# Nanobody changes against a beta-hydroxyacyl-ACP dehydratase

The target was a beta-hydroxyacyl-ACP dehydratase from a Prevotellaceae bacterium, a type of enzyme used in fatty acid synthesis. Its site lay mostly on beta strands, where nonpolar residues sat among charged ones. All structures and binding outcomes described here were computed, not measured.

Target sequence: MQLLNSLFRVVDRRQEGEQTVFDVELCAEHLIYRAHFPGHPITPGVCVMQMVCELAAEIVGHPVHMTGAKNVKFLAPIIPTATPRVTVRMIVEPTRIVAAVEGGEQVMAKLSLCHEA

Starting nanobody: QVQLQESGGGLVAAGGSLRLSCAASGNLSIIYIVGWYRQAPGKERELVASIIRGGSTKYADSVKGRFTISRDNAKNTVYLAMASLKPEDTAVYYCAAQDDEVTEYFAGVANAWEYWGQGTQVTVSS

Here is the predicted structure of the unmutated complex.
């Protein structure tokens, strides 16, 4: 199931040095948020990881399949009604994706994922 | 848990030198990156320098060529050698540490760092 243009959409994309930076808007009305959790929508951690992989695919121009996670930290809940926009900063290497998800000035998640390895 | 203690701050004349120390204790095996931040009165904290486990270093443009970050693994201490000091370098200097390699790429974001020292004052007189 693809989350791009369903759970989230890209509002802006820019390059800042080696980082590709996406501004992303979350769809608070998405069915996932009804299930996770009724009355208390929170972005599931697996959806954060899938979003990062889908954004990496936008960078490299082909699908990206996660093969593992080296380091994944969820530092704050990503609540679409409170933080409807997040910034995703990414560096995509041949076998690794390094990403941070920010809401305002707060780091919400830090990820180091393996892909195609 | 990691604990950090800065030392070596003080008053120094412009053009002078100081060396700051950041002694680490606790679960040191988890530390991947150490950084030095500074905060001048009325300003936000800014990253000055960082060093990762493998020894690679990064510096803010405002201090390149004047400041050197280094690590002594035998003493579990990270140093910031500051030369050619200017009144603009006056600040409280903080040591910070983090246990993940992701922070290396986002080291300028203060909220990415979990472990902080108490700070040491550096005052550069004109």
């Amino acid at each position: 199931m693809q989350l791009l243009n369903s759970l989230f959409r890209v509002v802006d994309r820019r390059q800042e040095g080696e980082q590709t930076v996406f501004d992303v808007e979350l769809c608070a009305e998405h069915l996932i948020y009804r299930a996770h959790f009724p009355g208390h929508p929170i972005t599931p951690g697996v959806c954060v990881m899938q979003m990062v992989c889908e954004l990496a695919a936008e960078i490299v121009g082909h699908p990206v399949h996660m093969t593992g996670a080296k380091n994944v930290k969820f530092l704050a809940p990503i609540i679409p009604t409170a933080t409807p926009r997040v910034t995703v900063r990414m560096i995509v290497e041949p076998t690794r994706i390094v990403a941070a998800v920010e809401g305002g000035e707060q780091v919400m998640a830090k990820l180091s994922l393996c892909h195609e390895a | 848990q990691v604990q950090l203690q800065e030392s070596g701050g003080g008053l120094v004349a412009a053009g002078g030198s100081l060396r700051l120390s950041c002694a680490a204790s606790g679960n040191l095996s988890i530390i991947y990156i150490v950084g030095w931040y500074r905060q001048a009165p009325g300003k936000e904290r800014e990253l000055v320098a960082s060093i990762i486990r493998g020894g690679s270093t990064k510096y803010a443009d405002s201090v390149k060529g004047r400041f050197t970050i280094s690590r002594d693994n035998a003493k579990n201490t990270v140093y910031l050698a500051m030369a050619s000091l200017k009144p603009e370098d006056t600040a409280v200097y903080y040591c910070a540490a983090q246990d993940d390699e992701v922070t290396e790429y986002f080291a300028g974001v203060a909220n990415a760092w979990e472990y902080w020292g108490q700070g040491t004052q550096v005052t550069v007189s004109s």

Numbering runs sequentially along each chain rather than following an antibody scheme. The starting binder met the target through CDR3, where every change was made.

## Step 1: V102T and Y105H

With V102T and Y105H, predicted binding weakened sharply. Binder V102 had rested against target V98, K110, L111 and S112. Binder Y105 had covered target I91 and V98 and hydrogen-bonded to R96 and Q19. The variant could not be placed reliably. Both replacements were more polar, which may have suited that surface poorly.

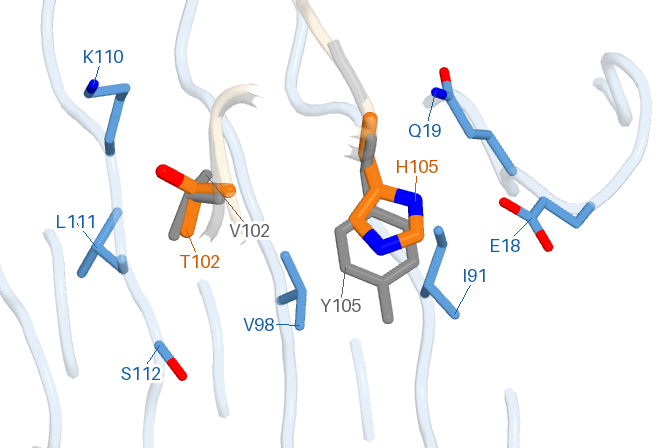
Y105H and V102T near target I91, V98 and L111, with old side chains gray, new ones orange and target residues blue. In every panel, a dashed line is a polar contact in that particular model; a bond that most other predictions lack is treated as absent in the text.

## Step 2: D100A

Swapping in D100A gave a much weaker predicted binder. Binder D100 had lain against target K73 and K110, forming salt bridges with both, and no dependable pose emerged without it. As this change stood alone, it suggested that the lysines needed a carboxylate here.

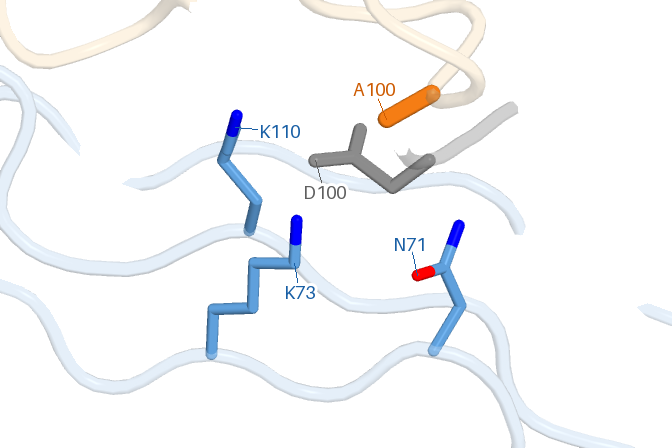
D100A beside target N71, K73 and K110.

## Step 3: D100K, Y105M and F106Y

Predicted affinity after D100K, Y105M and F106Y stood far below that of the best design so far. Binder F106 had spread across target Q19, R89, V98, A99 and A100, and tyrosine added a hydroxyl to that ring. Methionine removed the neighboring ring, while lysine put a positive charge where D100 had met the target's lysines. The pose was uncertain, and repulsion was only one plausible cause.

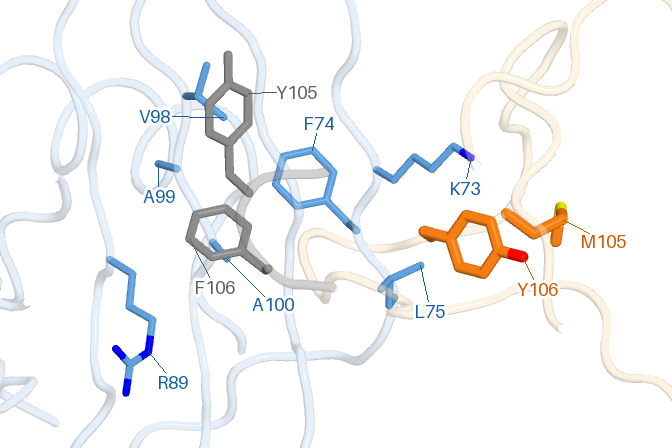
F106Y and Y105M laid onto the earlier design's pose, with target K73, R89, V98 and A100 among the residues drawn.

## Step 4: V102I, Y105I and F106L

By the model's reckoning, the variant with V102I, Y105I and F106L bound more weakly than the best design so far. All three binder positions had touched target V98, and their new contacts could not be established. The replacements were hydrophobic but left neither aromatic ring, hinting that shape mattered too.

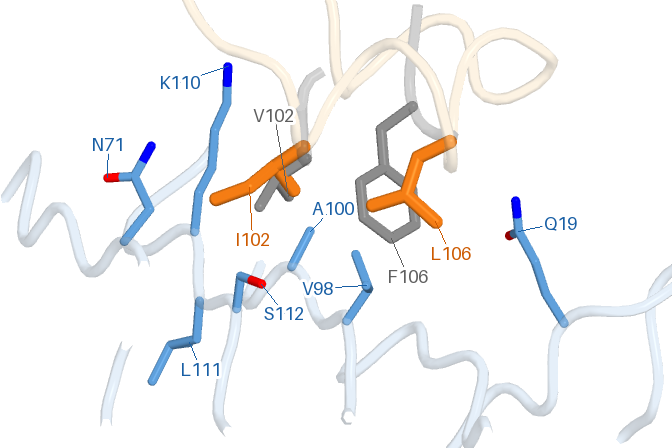
F106L and V102I near target Q19, V98, A100 and L111.

## Step 5: T103Q and V109I

When it came to T103Q and V109I, predicted binding got worse. Binder T103 had hydrogen-bonded to target K110, and binder V109 had leaned on target V107. Both replacements were larger and may have fitted less well, but no trustworthy pose was available to show it.

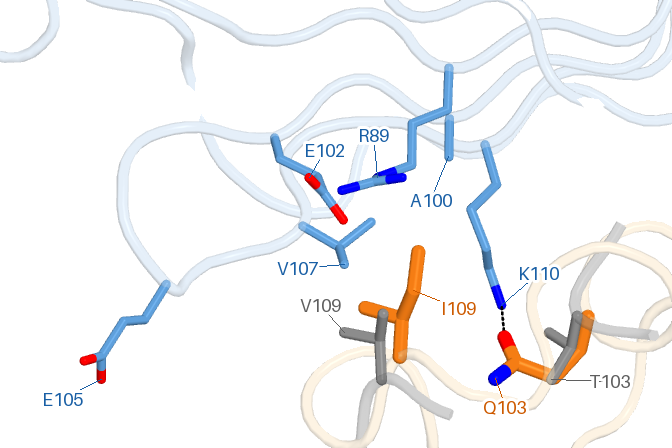
V109I and T103Q near target R89, V107 and K110.

## Step 6: D100W and F106E

With D100W and F106E, modelled binding fell steeply, and the binder's placement was unresolved. Tryptophan removed the charge facing target K73 and K110. Glutamate introduced one where the binder's phenylalanine had covered target V98, A99 and A100. Either mismatch could have been responsible.

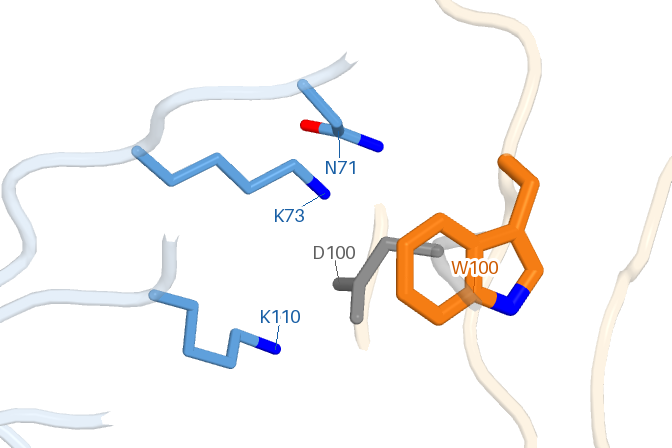
D100W laid onto the earlier design's pose, beside target N71, K73 and K110.

## Step 7: T103D

Swapping in T103D alone left a far weaker binder in the prediction, with no credible pose. Aspartate might have seemed a natural partner for target K110, to which the binder's threonine had hydrogen-bonded. Together with step 5, the result suggested that threonine's compact, branched shape suited this position.

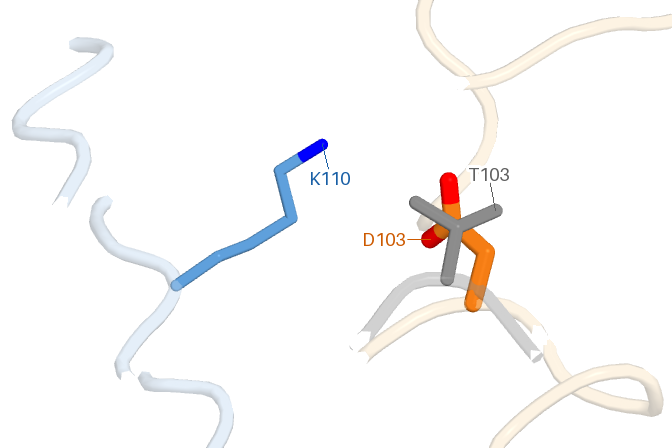
T103D beside target K110.

## Step 8: V102I, A107P and V109I

Computed affinity after V102I, A107P and V109I stood below that of the best design so far. The isoleucines enlarged binder residues that had touched target V98 and V107, respectively, while binder A107 had made no consistent contact. Proline could have strained the loop, but the uncertain pose left the cause open.

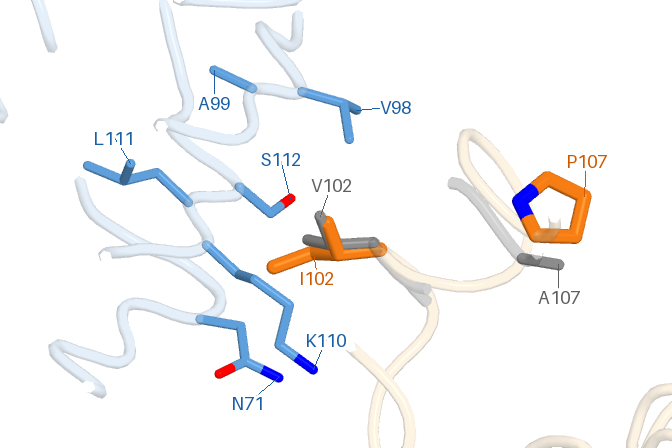
V102I and A107P near target N71, V98, K110 and L111.

## Step 9: V102I and N111R

By the model's reckoning, the variant with V102I and N111R was a stronger binder than the best design so far. Binder I102 kept valine's contacts and also reached target N71. Binder N111 had hydrogen-bonded to the backbone of target E105, whereas arginine lay against that residue, bringing positive charge to an acidic patch.

Elsewhere, binder D100 lost its close packing with target K110, and binder Y105 its hydrogen bond to target R96. Both changes were carried forward, though their contributions could not be separated.

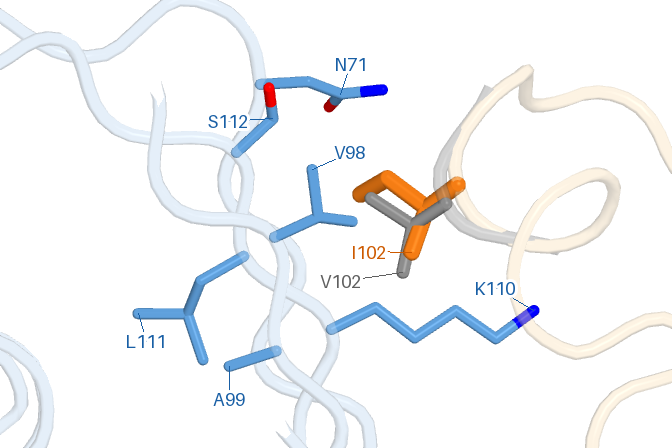
V102I among target N71, V98, K110, L111 and S112.

## Step 10: Q98A

As for Q98A, predicted binding got better. Binder Q98 had only grazed target K73 and K110, and alanine just brushed K110. The gains appeared elsewhere: binder E114 formed salt bridges with both lysines, and binder Y105 hydrogen-bonded to target E93. The smaller side chain may have made room for E114 to approach. Q98A was kept.

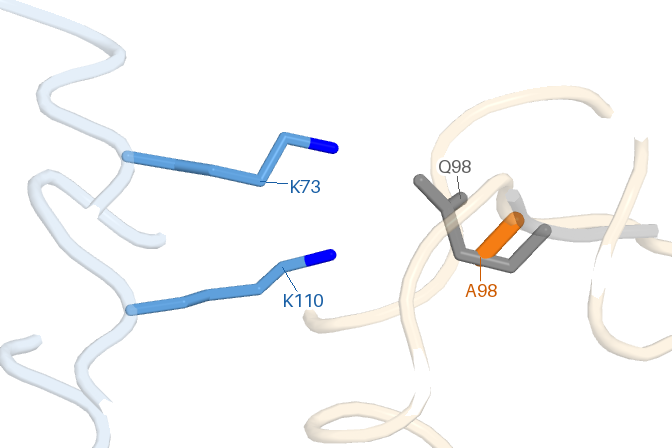
Q98A beside target K73 and K110.

## Step 11: R111S

With R111S, predicted binding weakened. In the best design so far, binder R111 had formed a salt bridge with target E102 and rested against Q106 and V107. Serine offered only a hydrogen bond to the backbone of target E105, as asparagine had. Binder D99 also traded its salt bridge with target K73 for a backbone hydrogen bond. Arginine's reach and charge appeared useful, and it stayed.

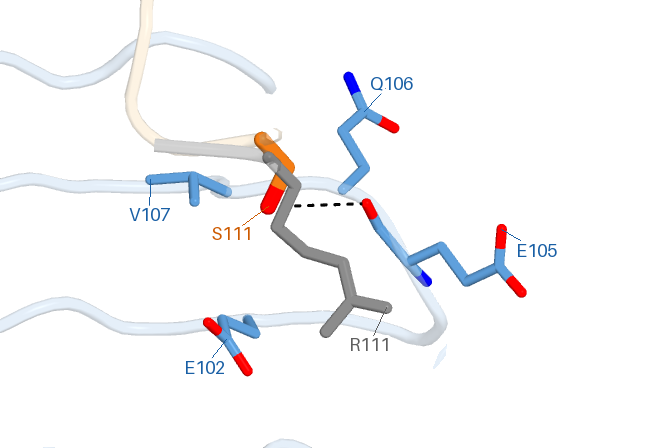
R111S near target E102, E105, Q106 and V107.

## Step 12: D100Q, F106M and A112V

Swapping in D100Q, F106M and A112V produced a much weaker predicted binder that could not be positioned with confidence. Glutamine could not reproduce D100's salt bridges to target K73 and K110, and methionine lacked the ring that had covered target V98. Valine added branching where the binder's backbone had hydrogen-bonded to K110. The lost charge was a likely contributor.

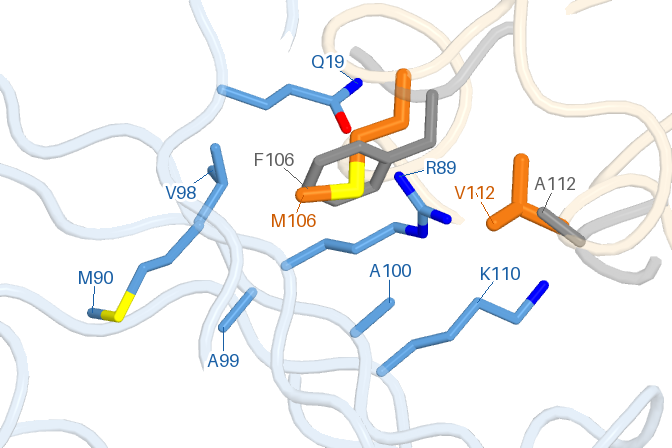
F106M and A112V near target R89, V98, A100 and K110.

## Step 13: A98W, Y105M and E114D

Modelled affinity after A98W, Y105M and E114D stood far below that of the best design so far. Tryptophan put bulk where trimming had helped, and methionine gave up tyrosine's hydrogen bond to target E93. Aspartate shortened the acid that had paired with target K73 and K110. With no reliable pose, the loss could not be assigned.

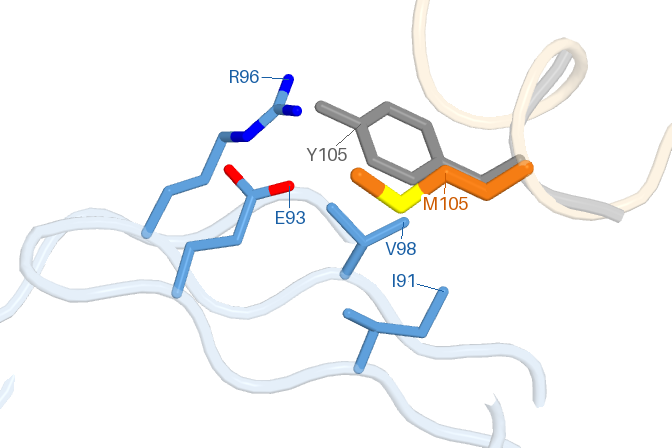
Y105M near target I91, E93, R96 and V98.

## Step 14: E101S and F106Y

By the model's reckoning, the variant with E101S and F106Y bound more weakly than the best design so far. It also took a different pose. Binder E101 had skimmed target K70, N71 and S112, while serine skimmed Q19 and I91. Binder Y106 left phenylalanine's patch around target V98, touching A100 and V107 and hydrogen-bonding to E102. The hydroxyl may have favored that polar partner, though the lost acid could also have caused the shift.

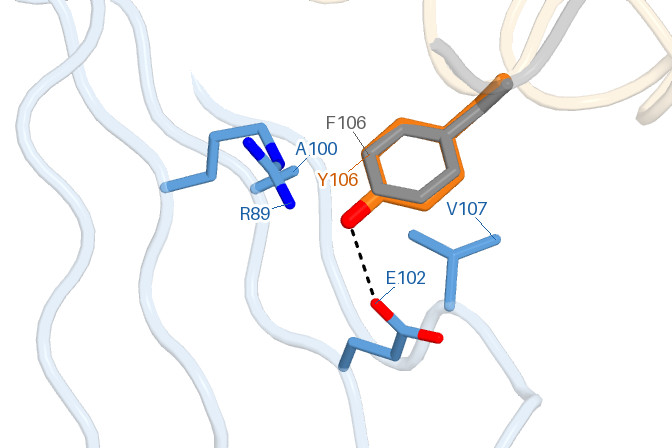
F106Y with the old binder laid onto the new pose, near target R89, A100, E102 and V107.

## Step 15: E101D, A112M and E114D

When it came to E101D, A112M and E114D, predicted binding got better. Where glutamate had made only glancing contact, binder D101 formed salt bridges with target K70 and R96. Binder M112 kept the backbone hydrogen bond to target K110 and added side-chain contact with A100, E102 and V107. Binder D114 retained the salt bridges to target K73 and K110.

Binder F106 also reached target M90, and binder R111 gained a salt bridge with target E105 while leaving Q106. The added charge pairing and packing plausibly explained the gain, and all three changes were carried forward.

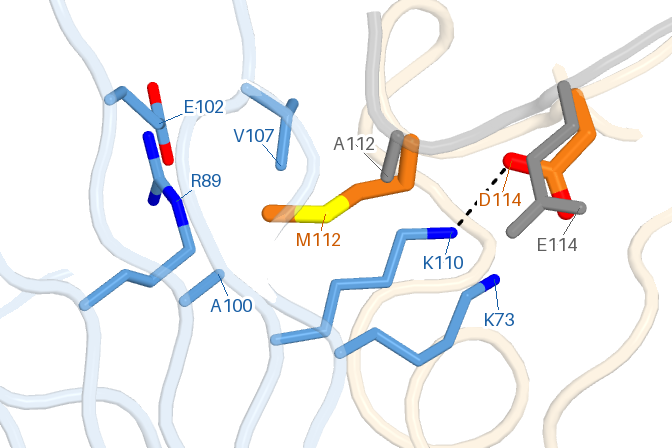
A112M and E114D near target K73, A100, E102, V107 and K110.

## Step 16: I102L and Y105D

With I102L and Y105D, predicted binding weakened greatly. Binder L102 lost isoleucine's contact with target V98. Binder D105 still touched V98 and formed a salt bridge with target R96, but gave up I91 and E93.

Binder D101 lost its own bridge to R96 and hydrogen-bonded to target N71, suggesting competition between the acids. Binder F106 lost target M90, and binder D114 its bridge to target K73. The new ion pair apparently could not offset these losses.

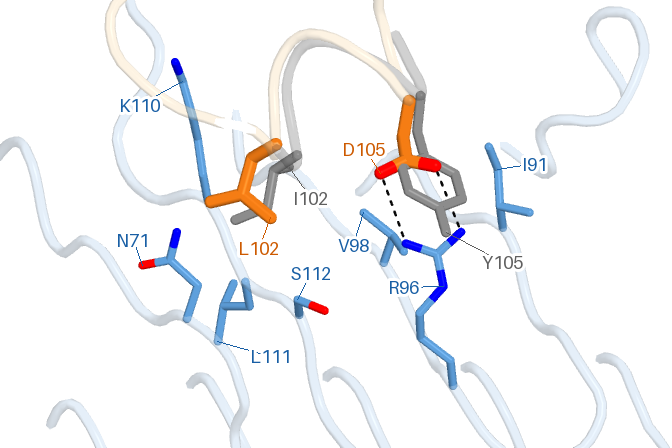
I102L and Y105D near target I91, R96, V98 and L111.

## Step 17: D100N and F106V

Swapping in D100N and F106V yielded a far weaker predicted binder with no convincing pose. Asparagine kept aspartate's size but not its charge toward target K73 and K110. Valine was probably too small to span phenylalanine's patch, which included target R89, M90, I91 and V98. Either loss could have mattered.

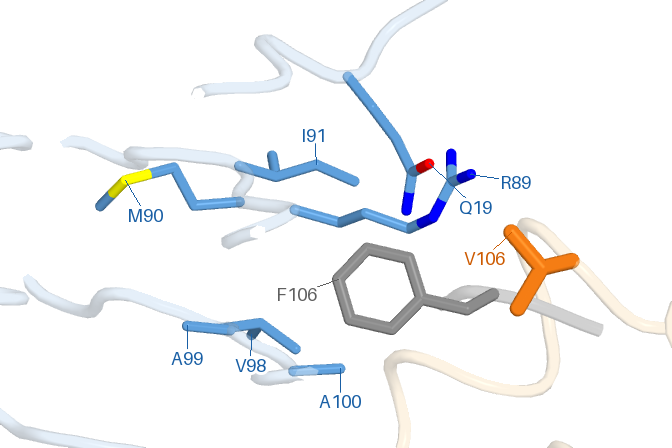
F106V near target Q19, R89, M90, I91 and V98.

## The design with Q98A, E101D, V102I, N111R, A112M and E114D

The best design overall came from step 15. It was predicted to bind far better than the starting nanobody, with a confidently modelled interface.

Final sequence: QVQLQESGGGLVAAGGSLRLSCAASGNLSIIYIVGWYRQAPGKERELVASIIRGGSTKYADSVKGRFTISRDNAKNTVYLAMASLKPEDTAVYYCAAADDDITEYFAGVARMWDYWGQGTQVTVSS

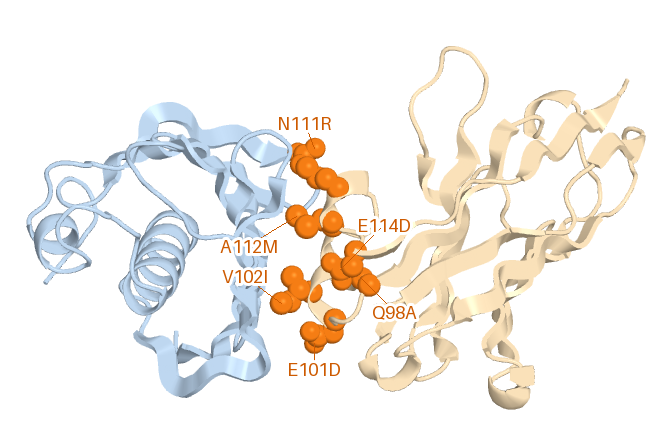
The whole final complex, with the target pale blue, the binder pale orange and side chains that differ from the start as orange spheres.

## What the target wanted from a binder

The predictions favored acids facing the target's basic residues: binder D99 at K73, D100 and D114 at K73 and K110, and D101 at K70 and R96. D100 had the firmest support, since every variant replacing it fared far worse, including alanine alone.

Around target V98, they favored I102, Y105 and F106 on the binder. Every variant altering either aromatic residue fared worse, although always alongside other changes. Binder M112 covered target A100 and V107, and R111 paired with target E102 and E105, despite lying near the like-charged R89. Single changes supported arginine at binder position 111, threonine at 103 and a small residue at 98.

The predictions argued against removing the charge at binder position 100, replacing either ring, or adding an acid at 103 or 105 simply because a basic target residue lay nearby.